# A nanobody against a BDI-0842-like protein

The target was a BDI-0842-like domain-containing protein from Bacteroidales, possibly represented here by a single domain.

Target sequence: MKKILLIILAISLFGCGGNKPSQEQKDKADRYVQSLVDADIGIYKGELTDANFLILAVDAYSGANFDAYARTYLEEAQGKGLEIKGVYIVDIKNCQFGDGWVSGDRIGKAFK

Starting nanobody: QVQLQESGGGTVQPGGSLKLSCSAAPESNGGINAFGWFRQAPGQEREFVAGIILLNGKTYYADSVKGRFTISRDNAMNAVYLQMNSVKAEDTAVYYCAATLFLRGDFSPSSFSYWGQGTQVTVSS

A model of the two together, with the target as the first chain:
Amino acid sequence: MKKILLIILAISLFGCGGNKPSQEQKDKADRYVQSLVDADIGIYKGELTDANFLILAVDAYSGANFDAYARTYLEEAQGKGLEIKGVYIVDIKNCQFGDGWVSGDRIGKAFK
Amino acid sequence: QVQLQESGGGTVQPGGSLKLSCSAAPESNGGINAFGWFRQAPGQEREFVAGIILLNGKTYYADSVKGRFTISRDNAMNAVYLQMNSVKAEDTAVYYCAATLFLRGDFSPSSFSYWGQGTQVTVSS
Repeated sequence: MKKILLIILAISLFGCGGNKPSQEQKDKADRYVQSLVDADIGIYKGELTDANFLILAVDAYSGANFDAYARTYLEEAQGKGLEIKGVYIVDIKNCQFGDGWVSGDRIGKAFK
Repeated sequence: QVQLQESGGGTVQPGGSLKLSCSAAPESNGGINAFGWFRQAPGQEREFVAGIILLNGKTYYADSVKGRFTISRDNAMNAVYLQMNSVKAEDTAVYYCAATLFLRGDFSPSSFSYWGQGTQVTVSS
């Protein structure tokens, strides 16, 4: 439903308030995350946060270098046109996902 | 650039066992998502043997080796192993380790970007 508002507001804002990703970027992130989930490669969920980080959930295990995984997915995401500040990895067993936010300890990180 | 090093090839009697190892060099870009073992006998195309996804530990096997071969991983070393049990003459081949950062599809050779040099396994009496 486009709600009144919509079409109307051509504006959906030019850029999101300075720190939120645009709807175009959210849609790209959702498609990218879905491609990771669909590949069945051990990434179970993801969200582009309002602070412009892509958060990806894995089933964490000891010994893995999750910073290296975050770097890998940051580089792939940027190559697909995502304008994100970085990637964090969280443990699917200890996190919660909502619209624009993810809770839980960050067990891996890579920044732009 | 991921550089792979295989080891463990050799000659083994029918019904015997052999363990192959494959590791990525320390300077490799971390974040390898999957390893695969492939093999090629003279005059034949390279075929899938076994594969593993590192983030979730799921394993996949060609029907011809299921129940006899086991792939496993070293969580810390970006390394995988292929335990070959109850080997048969038809297992004779050069065995190749392969890796990819971005598995998107099946365990076909075209899904893998990095390949080892191969190690010979010969099953003979």

The site spanned two helical stretches, around the target's Ser35 and Thr72, and neighbouring loops, one carrying Asp40, Ile41 and Gly42. Numbering runs sequentially along each chain rather than by an antibody scheme. All structures and binding outcomes were computed, not measured.

## The CDR loops across the site

As a variant of the starting design, the L55I/F102L mutant was predicted to be a far weaker binder. Yet Ile55 in CDR2 still lay against the target's Gly42, Val58 and Tyr69, while Leu102 in CDR3 kept Thr72 and Glu76 and added Tyr73. These contacts did not explain the loss, and the starting design was retained.

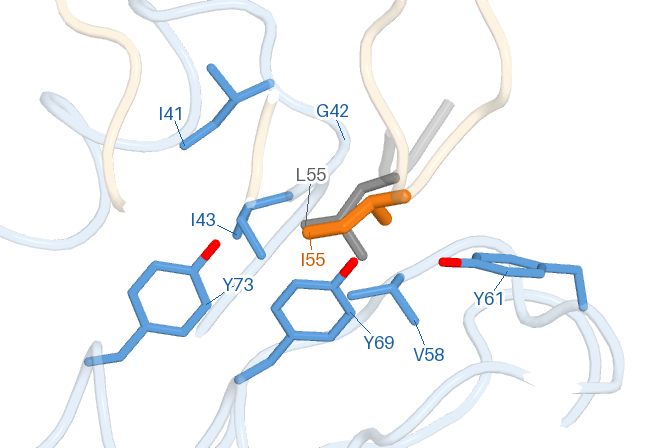
L55I beside the target's Gly42, Val58 and Tyr69, with the old side chain gray, the new one orange and target residues blue. Each close-up shows one of several predicted models, with close polar atoms joined by dashes; only those that persist from model to model count as bonds in the text.

For the I53N/R104P mutant, predicted binding deteriorated sharply. Ile53 in CDR2 had rested on the target's Ile41, and Arg104 in CDR3 had formed a salt bridge with its Glu76. No reliable complex emerged, perhaps because a hydrophobic contact and a charge pair were removed together.

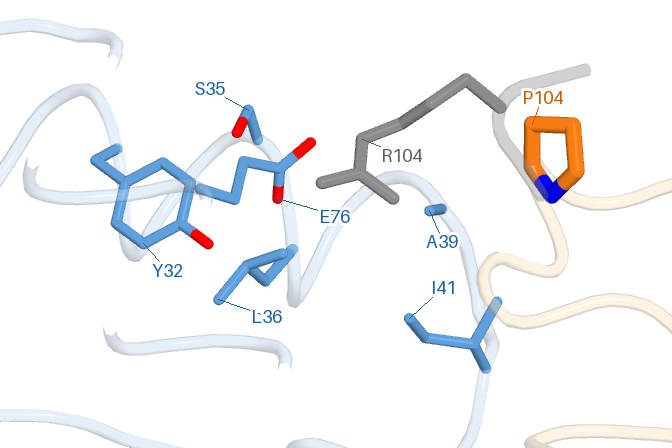
R104P near the target's Ser35, Leu36 and Glu76.

With D106K, the nanobody was expected to bind much as before. Neither side chain at this CDR3 position made lasting contact with the target, which probably explained the tolerance of a charge reversal. The change was not kept.

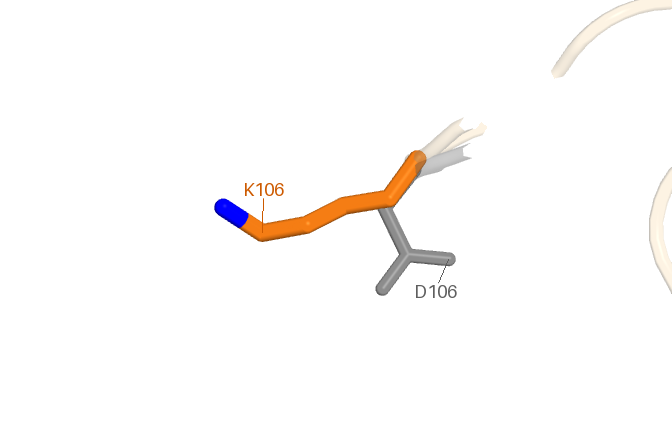
D106K, with no target residue near enough to be drawn.

N33K with K58R was a large predicted loss for binding. Asn33 in CDR1 had lain against the target's Ile41, and Lys58 in CDR2 had paired with its Asp40. The mutant could not be placed with confidence. Arginine preserved the charge at 58, whereas lysine brought a new one beside a hydrophobic residue, but neither change was tested alone.

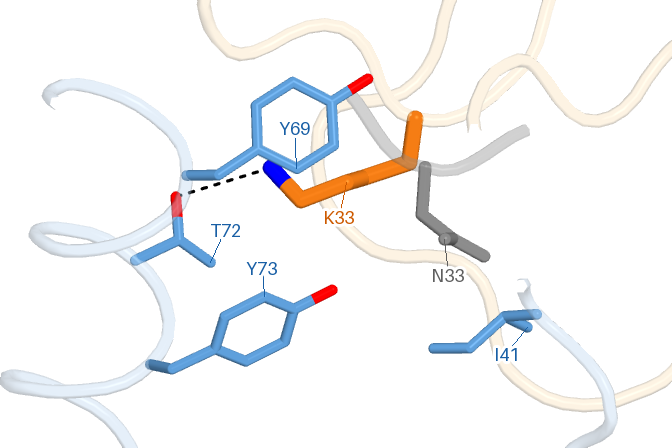
N33K among the target's Ile41, Tyr69, Thr72 and Tyr73.

When L54H was introduced into CDR2, predicted affinity decreased. Leu54 had hydrogen-bonded through its backbone to the target's Tyr61; histidine also bonded to Tyr61 and pressed against Tyr69. A polar ring may have suited this spot poorly despite the added contact.

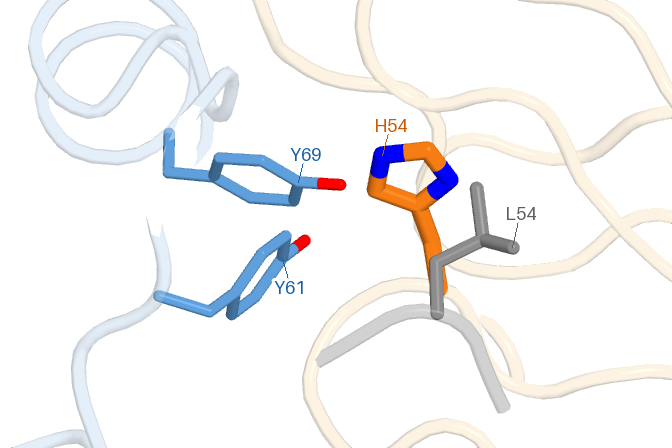
L54H beside the target's Tyr61 and Tyr69.

F102Y was expected to leave affinity essentially intact. Tyrosine sat against the target's Thr72 and Glu76 just as phenylalanine had, so its hydroxyl apparently cost little and added little. The starting sequence remained the best design so far.

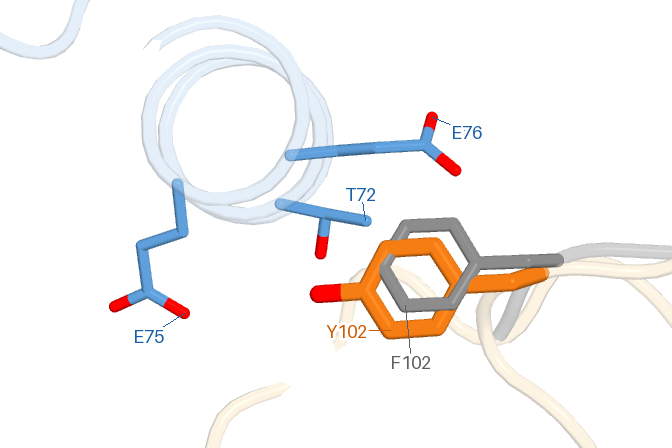
F102Y beside the target's Thr72, Glu75 and Glu76.

## CDR1 and its partners along the Thr72 helix

Compared with that design, G31M/R104E was a far weaker binder in the model. Gly31 in CDR1 had only grazed the target's Ala68, Tyr69 and Thr72, while Arg104 had paired with Glu76. No dependable pose was found. Repulsion between the two glutamates and crowding by methionine were both plausible causes.

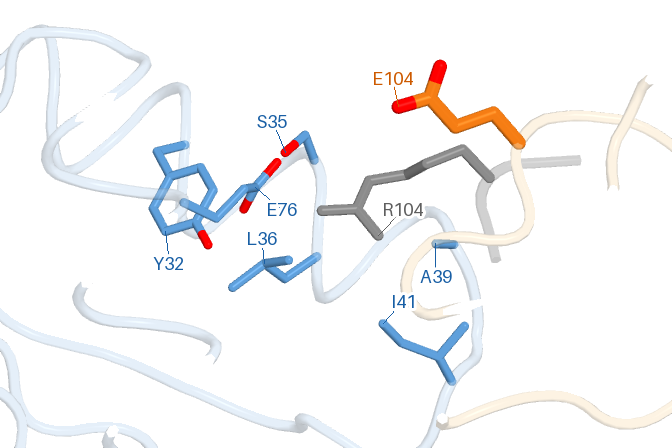
R104E near the target's Ser35, Leu36 and Glu76.

For the G31L mutant, computed binding deteriorated. Of glycine's three glancing contacts, leucine kept only the target's Thr72. The nanobody's Asn29 and Leu101 gained contacts, but its Asn33 left the target's Ile41 and its Leu54 lost the bond to Tyr61. A bulky side chain at 31 probably shifted how the loops sat.

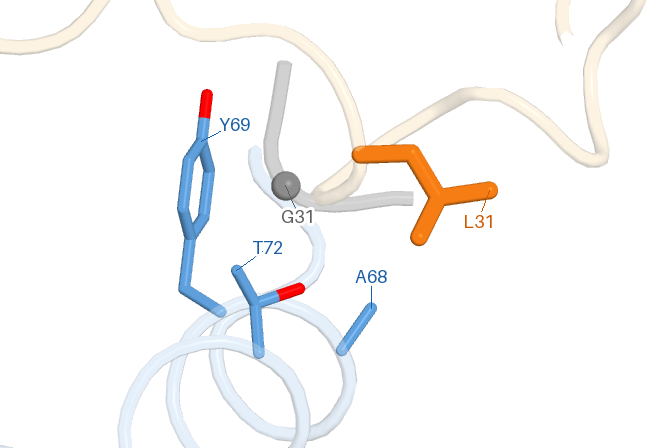
G31L beside the target's Ala68, Tyr69 and Thr72.

With G30M and N56R, the nanobody was predicted to bind about as before. In CDR1, Met30 exchanged glycine's backbone hydrogen bond to the target's Thr72 for packing against Arg71, Thr72 and Glu75. In CDR2, Arg56 extended asparagine's contact with Gly42 to Ile41 and Asp40, forming a salt bridge with the latter as the nanobody's Lys58 lost its own. Gains and losses seemed to cancel, and neither change was kept.

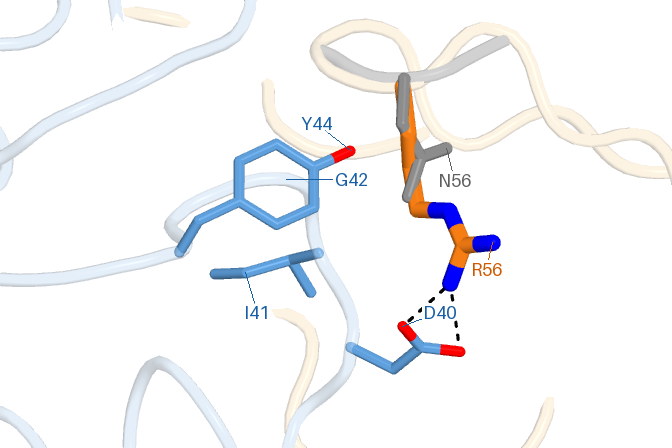
N56R beside the target's Asp40, Ile41 and Gly42.

N33P with F102Y was a predicted gain for binding, and this mutant became the best design so far. Position 33 moved from the target's Ile41 to Thr72, while Tyr102 kept only Glu76. The nanobody's Gly31 backbone bonded to Thr72, and its Arg104 gained a hydrogen bond and packing with Ser35. Since F102Y alone had been neutral, proline was the likelier cause, perhaps by stiffening CDR1 in a useful shape.

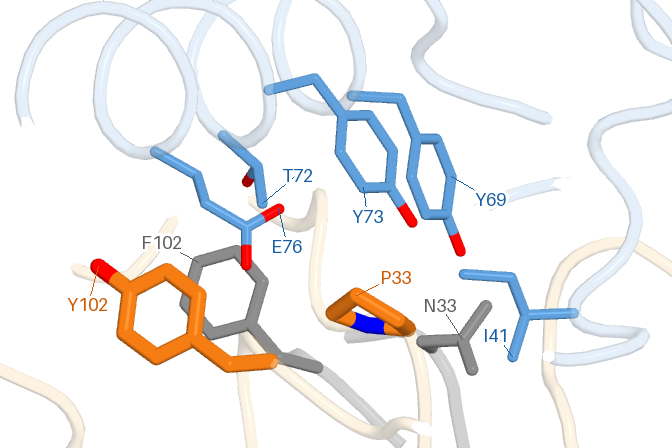
N33P and F102Y with the target's Ile41, Tyr69, Thr72 and Glu76.

When I32T and Y60D were added to this design, predicted affinity decreased. Thr32 in CDR1 preserved the backbone hydrogen bond to the target's Tyr69. In CDR2, Asp60 lost tyrosine's faint contact with the target's Asp40, and elsewhere the nanobody's Arg104 stopped packing against Ser35. Like charges near Asp40 or a less hydrophobic residue 32 could have been responsible.

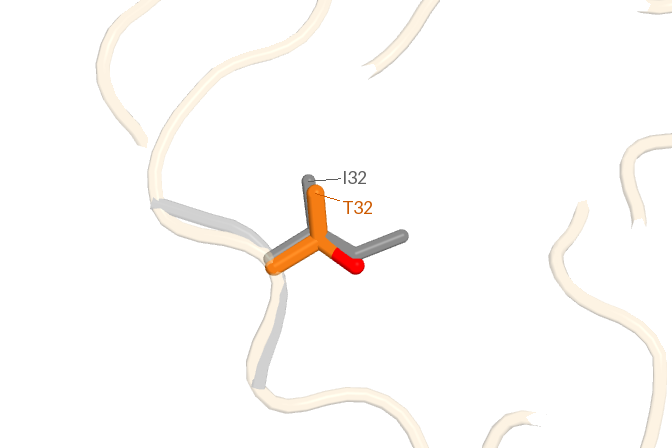
I32T, with no target residue within drawing range.

P33Y with L55G was expected to lower affinity greatly. Pro33 had rested on the target's Thr72, and Leu55 on Gly42, Val58 and Tyr69. The mutant gave no trustworthy complex. It had lost both a backbone constraint and a hydrophobic side chain, and their effects could not be separated.

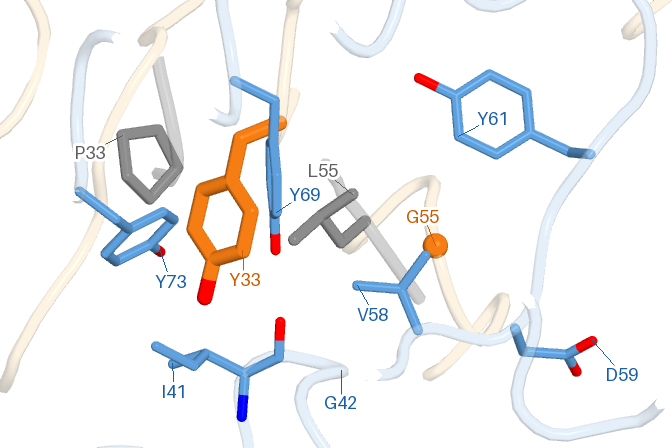
L55G and P33Y with the target's Ile41, Gly42, Val58 and Tyr69.

## Around the Asp40 loop and Tyr69

Relative to the best design so far, N29T/R104N was predicted to be a weaker binder. Thr29 in CDR1 gave up a slight contact with the target's Ala68. Asn104 replaced arginine's links to Ser35 and Glu76 with a backbone-to-backbone bond to Ala39, and the nanobody's Ile32 lost its bond to Tyr69. Asparagine, short and uncharged, probably could not span the two helices as arginine had.

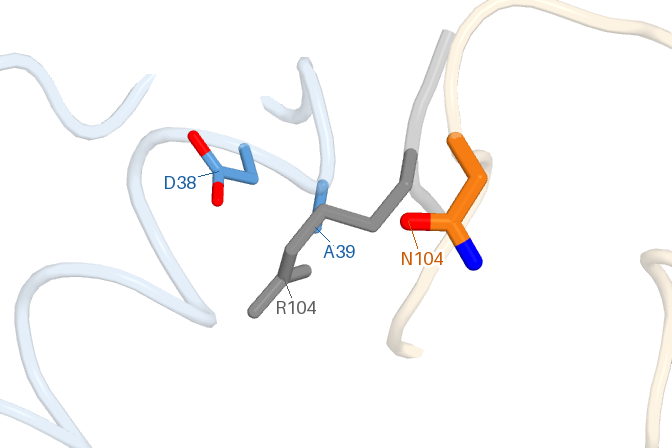
R104N near the target's Asp38 and Ala39, with the old binder overlaid on the new pose.

For N56R on its own, predicted binding deteriorated sharply. Arginine kept asparagine's contacts with the target's Gly42 and Asp40 backbone, added packing on Asp40 and Ile41, and again took the Asp40 salt bridge from the nanobody's Lys58. CDR1 also lost the Ile32 bond to the target's Tyr69 and the Pro33 contact with Thr72. The same change had been tolerated alongside G30M in the starting design, so its cost apparently depended on the surrounding sequence.

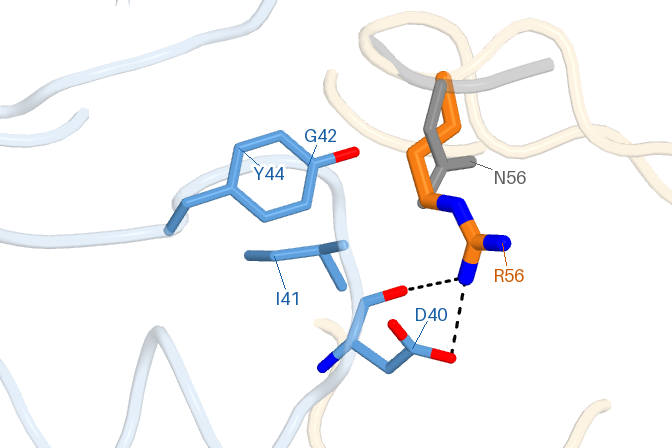
N56R with the target's Asp40, Ile41, Gly42 and Tyr44.

With I32L and L103S, the nanobody was expected to bind less avidly. Leu32 retained the backbone bond to the target's Tyr69. In CDR3, Leu103 had brushed Ala39 and Ile41, whereas serine bonded to the Ala39 backbone. The pose shifted, and the nanobody's Asn56 lost hold of Asp40 and Gly42. A small polar residue may have been a poor partner for Ile41.

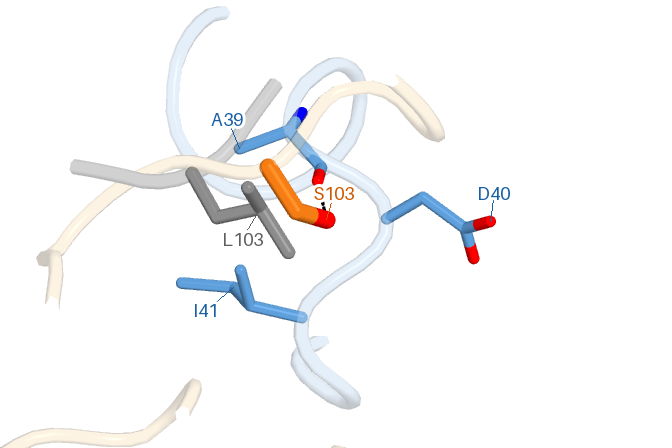
L103S near the target's Ala39, Asp40 and Ile41, with the old binder overlaid on the new pose.

L54M was a modelled gain for binding and was carried forward. Methionine lost the backbone bond to the target's Tyr61 and only skimmed Tyr69, so the contacts offered no clear explanation. The earlier histidine result hinted that a flexible, nonpolar chain fitted better here than a polar ring.

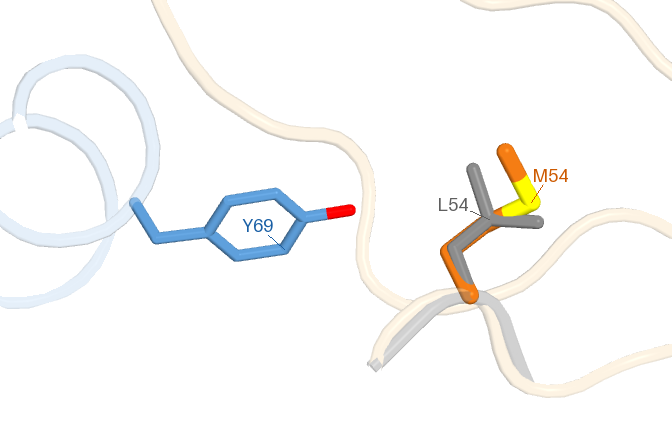
L54M beside the target's Tyr69.

When I32L and L103F were added, predicted affinity increased, and both were kept. Leu32 still bonded to the target's Tyr69, while Phe103 turned a glancing contact with Ile41 into real packing. The nanobody's Glu27 gained contacts with Asn65 and Ala68, although its Pro33 left Thr72. Because I32L had also appeared in the serine mutant, the contrast pointed to the aromatic ring, though the backgrounds differed at position 54.

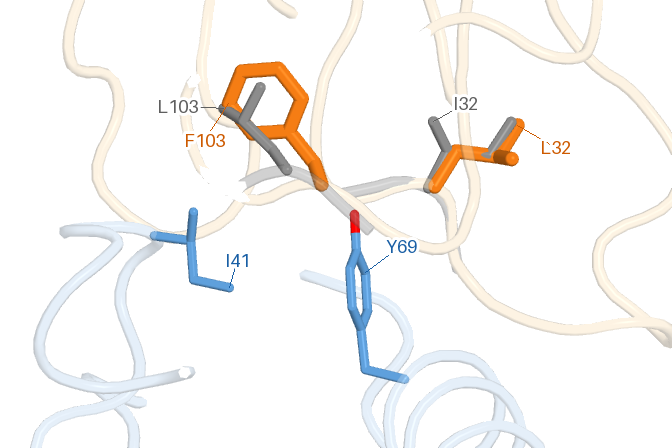
L103F and I32L with the target's Ile41 and Tyr69.

L55G was expected to lower affinity drastically and was not kept. Leu55 had bridged the target's Gly42 and Tyr69, and without it no convincing pose was obtained. Glycine probably left a hydrophobic gap and loosened CDR2, which could also account for the earlier P33Y/L55G result.

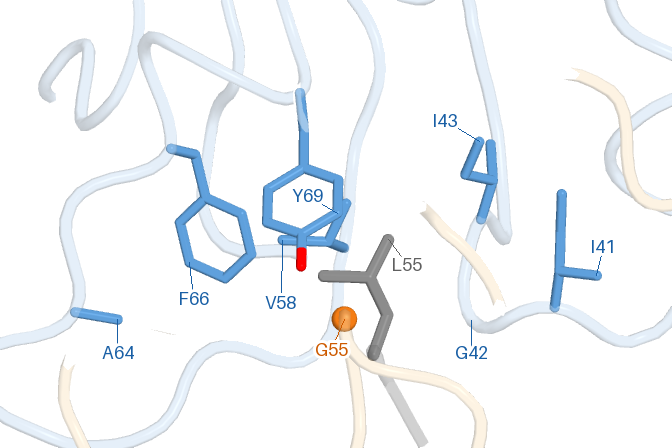
L55G among the target's Ile41, Gly42, Val58 and Tyr69.

## What the target favors

The best design overall carried I32L, N33P, L54M, F102Y and L103F. It had a confidently modelled interface and was predicted to bind far better than the starting nanobody.

Final nanobody: QVQLQESGGGTVQPGGSLKLSCSAAPESNGGLPAFGWFRQAPGQEREFVAGIIMLNGKTYYADSVKGRFTISRDNAMNAVYLQMNSVKAEDTAVYYCAATLYFRGDFSPSSFSYWGQGTQVTVSS

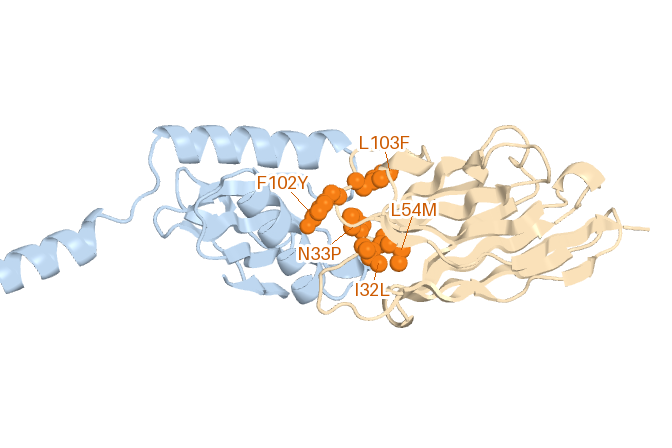
The final complex, with the target pale blue, the nanobody pale orange and the changed side chains as orange spheres.

The predictions favored a hydrophobic core: the nanobody's Leu55 against the target's Gly42 and Tyr69, and its Ile53 and Phe103 against Ile41. Along the Thr72 helix, they favored glycine at nanobody position 31 and proline at 33, with backbone hydrogen bonds from 31 and 32, and either phenylalanine or tyrosine at 102. Methionine was the preferred residue tried at 54. Polar contacts framed this core, with the nanobody's Arg104 reaching the target's Ser35 and Glu76, and its Asn56 and Lys58 sharing Asp40.

The single changes argued against glycine at nanobody position 55, leucine at 31, histidine at 54 and, once Pro33 and Tyr102 were present, arginine at 56. Paired changes suggested, less certainly, avoiding serine at 103 and any replacement of Arg104. Extra contacts alone were a poor guide to predicted affinity, especially when they displaced existing ones.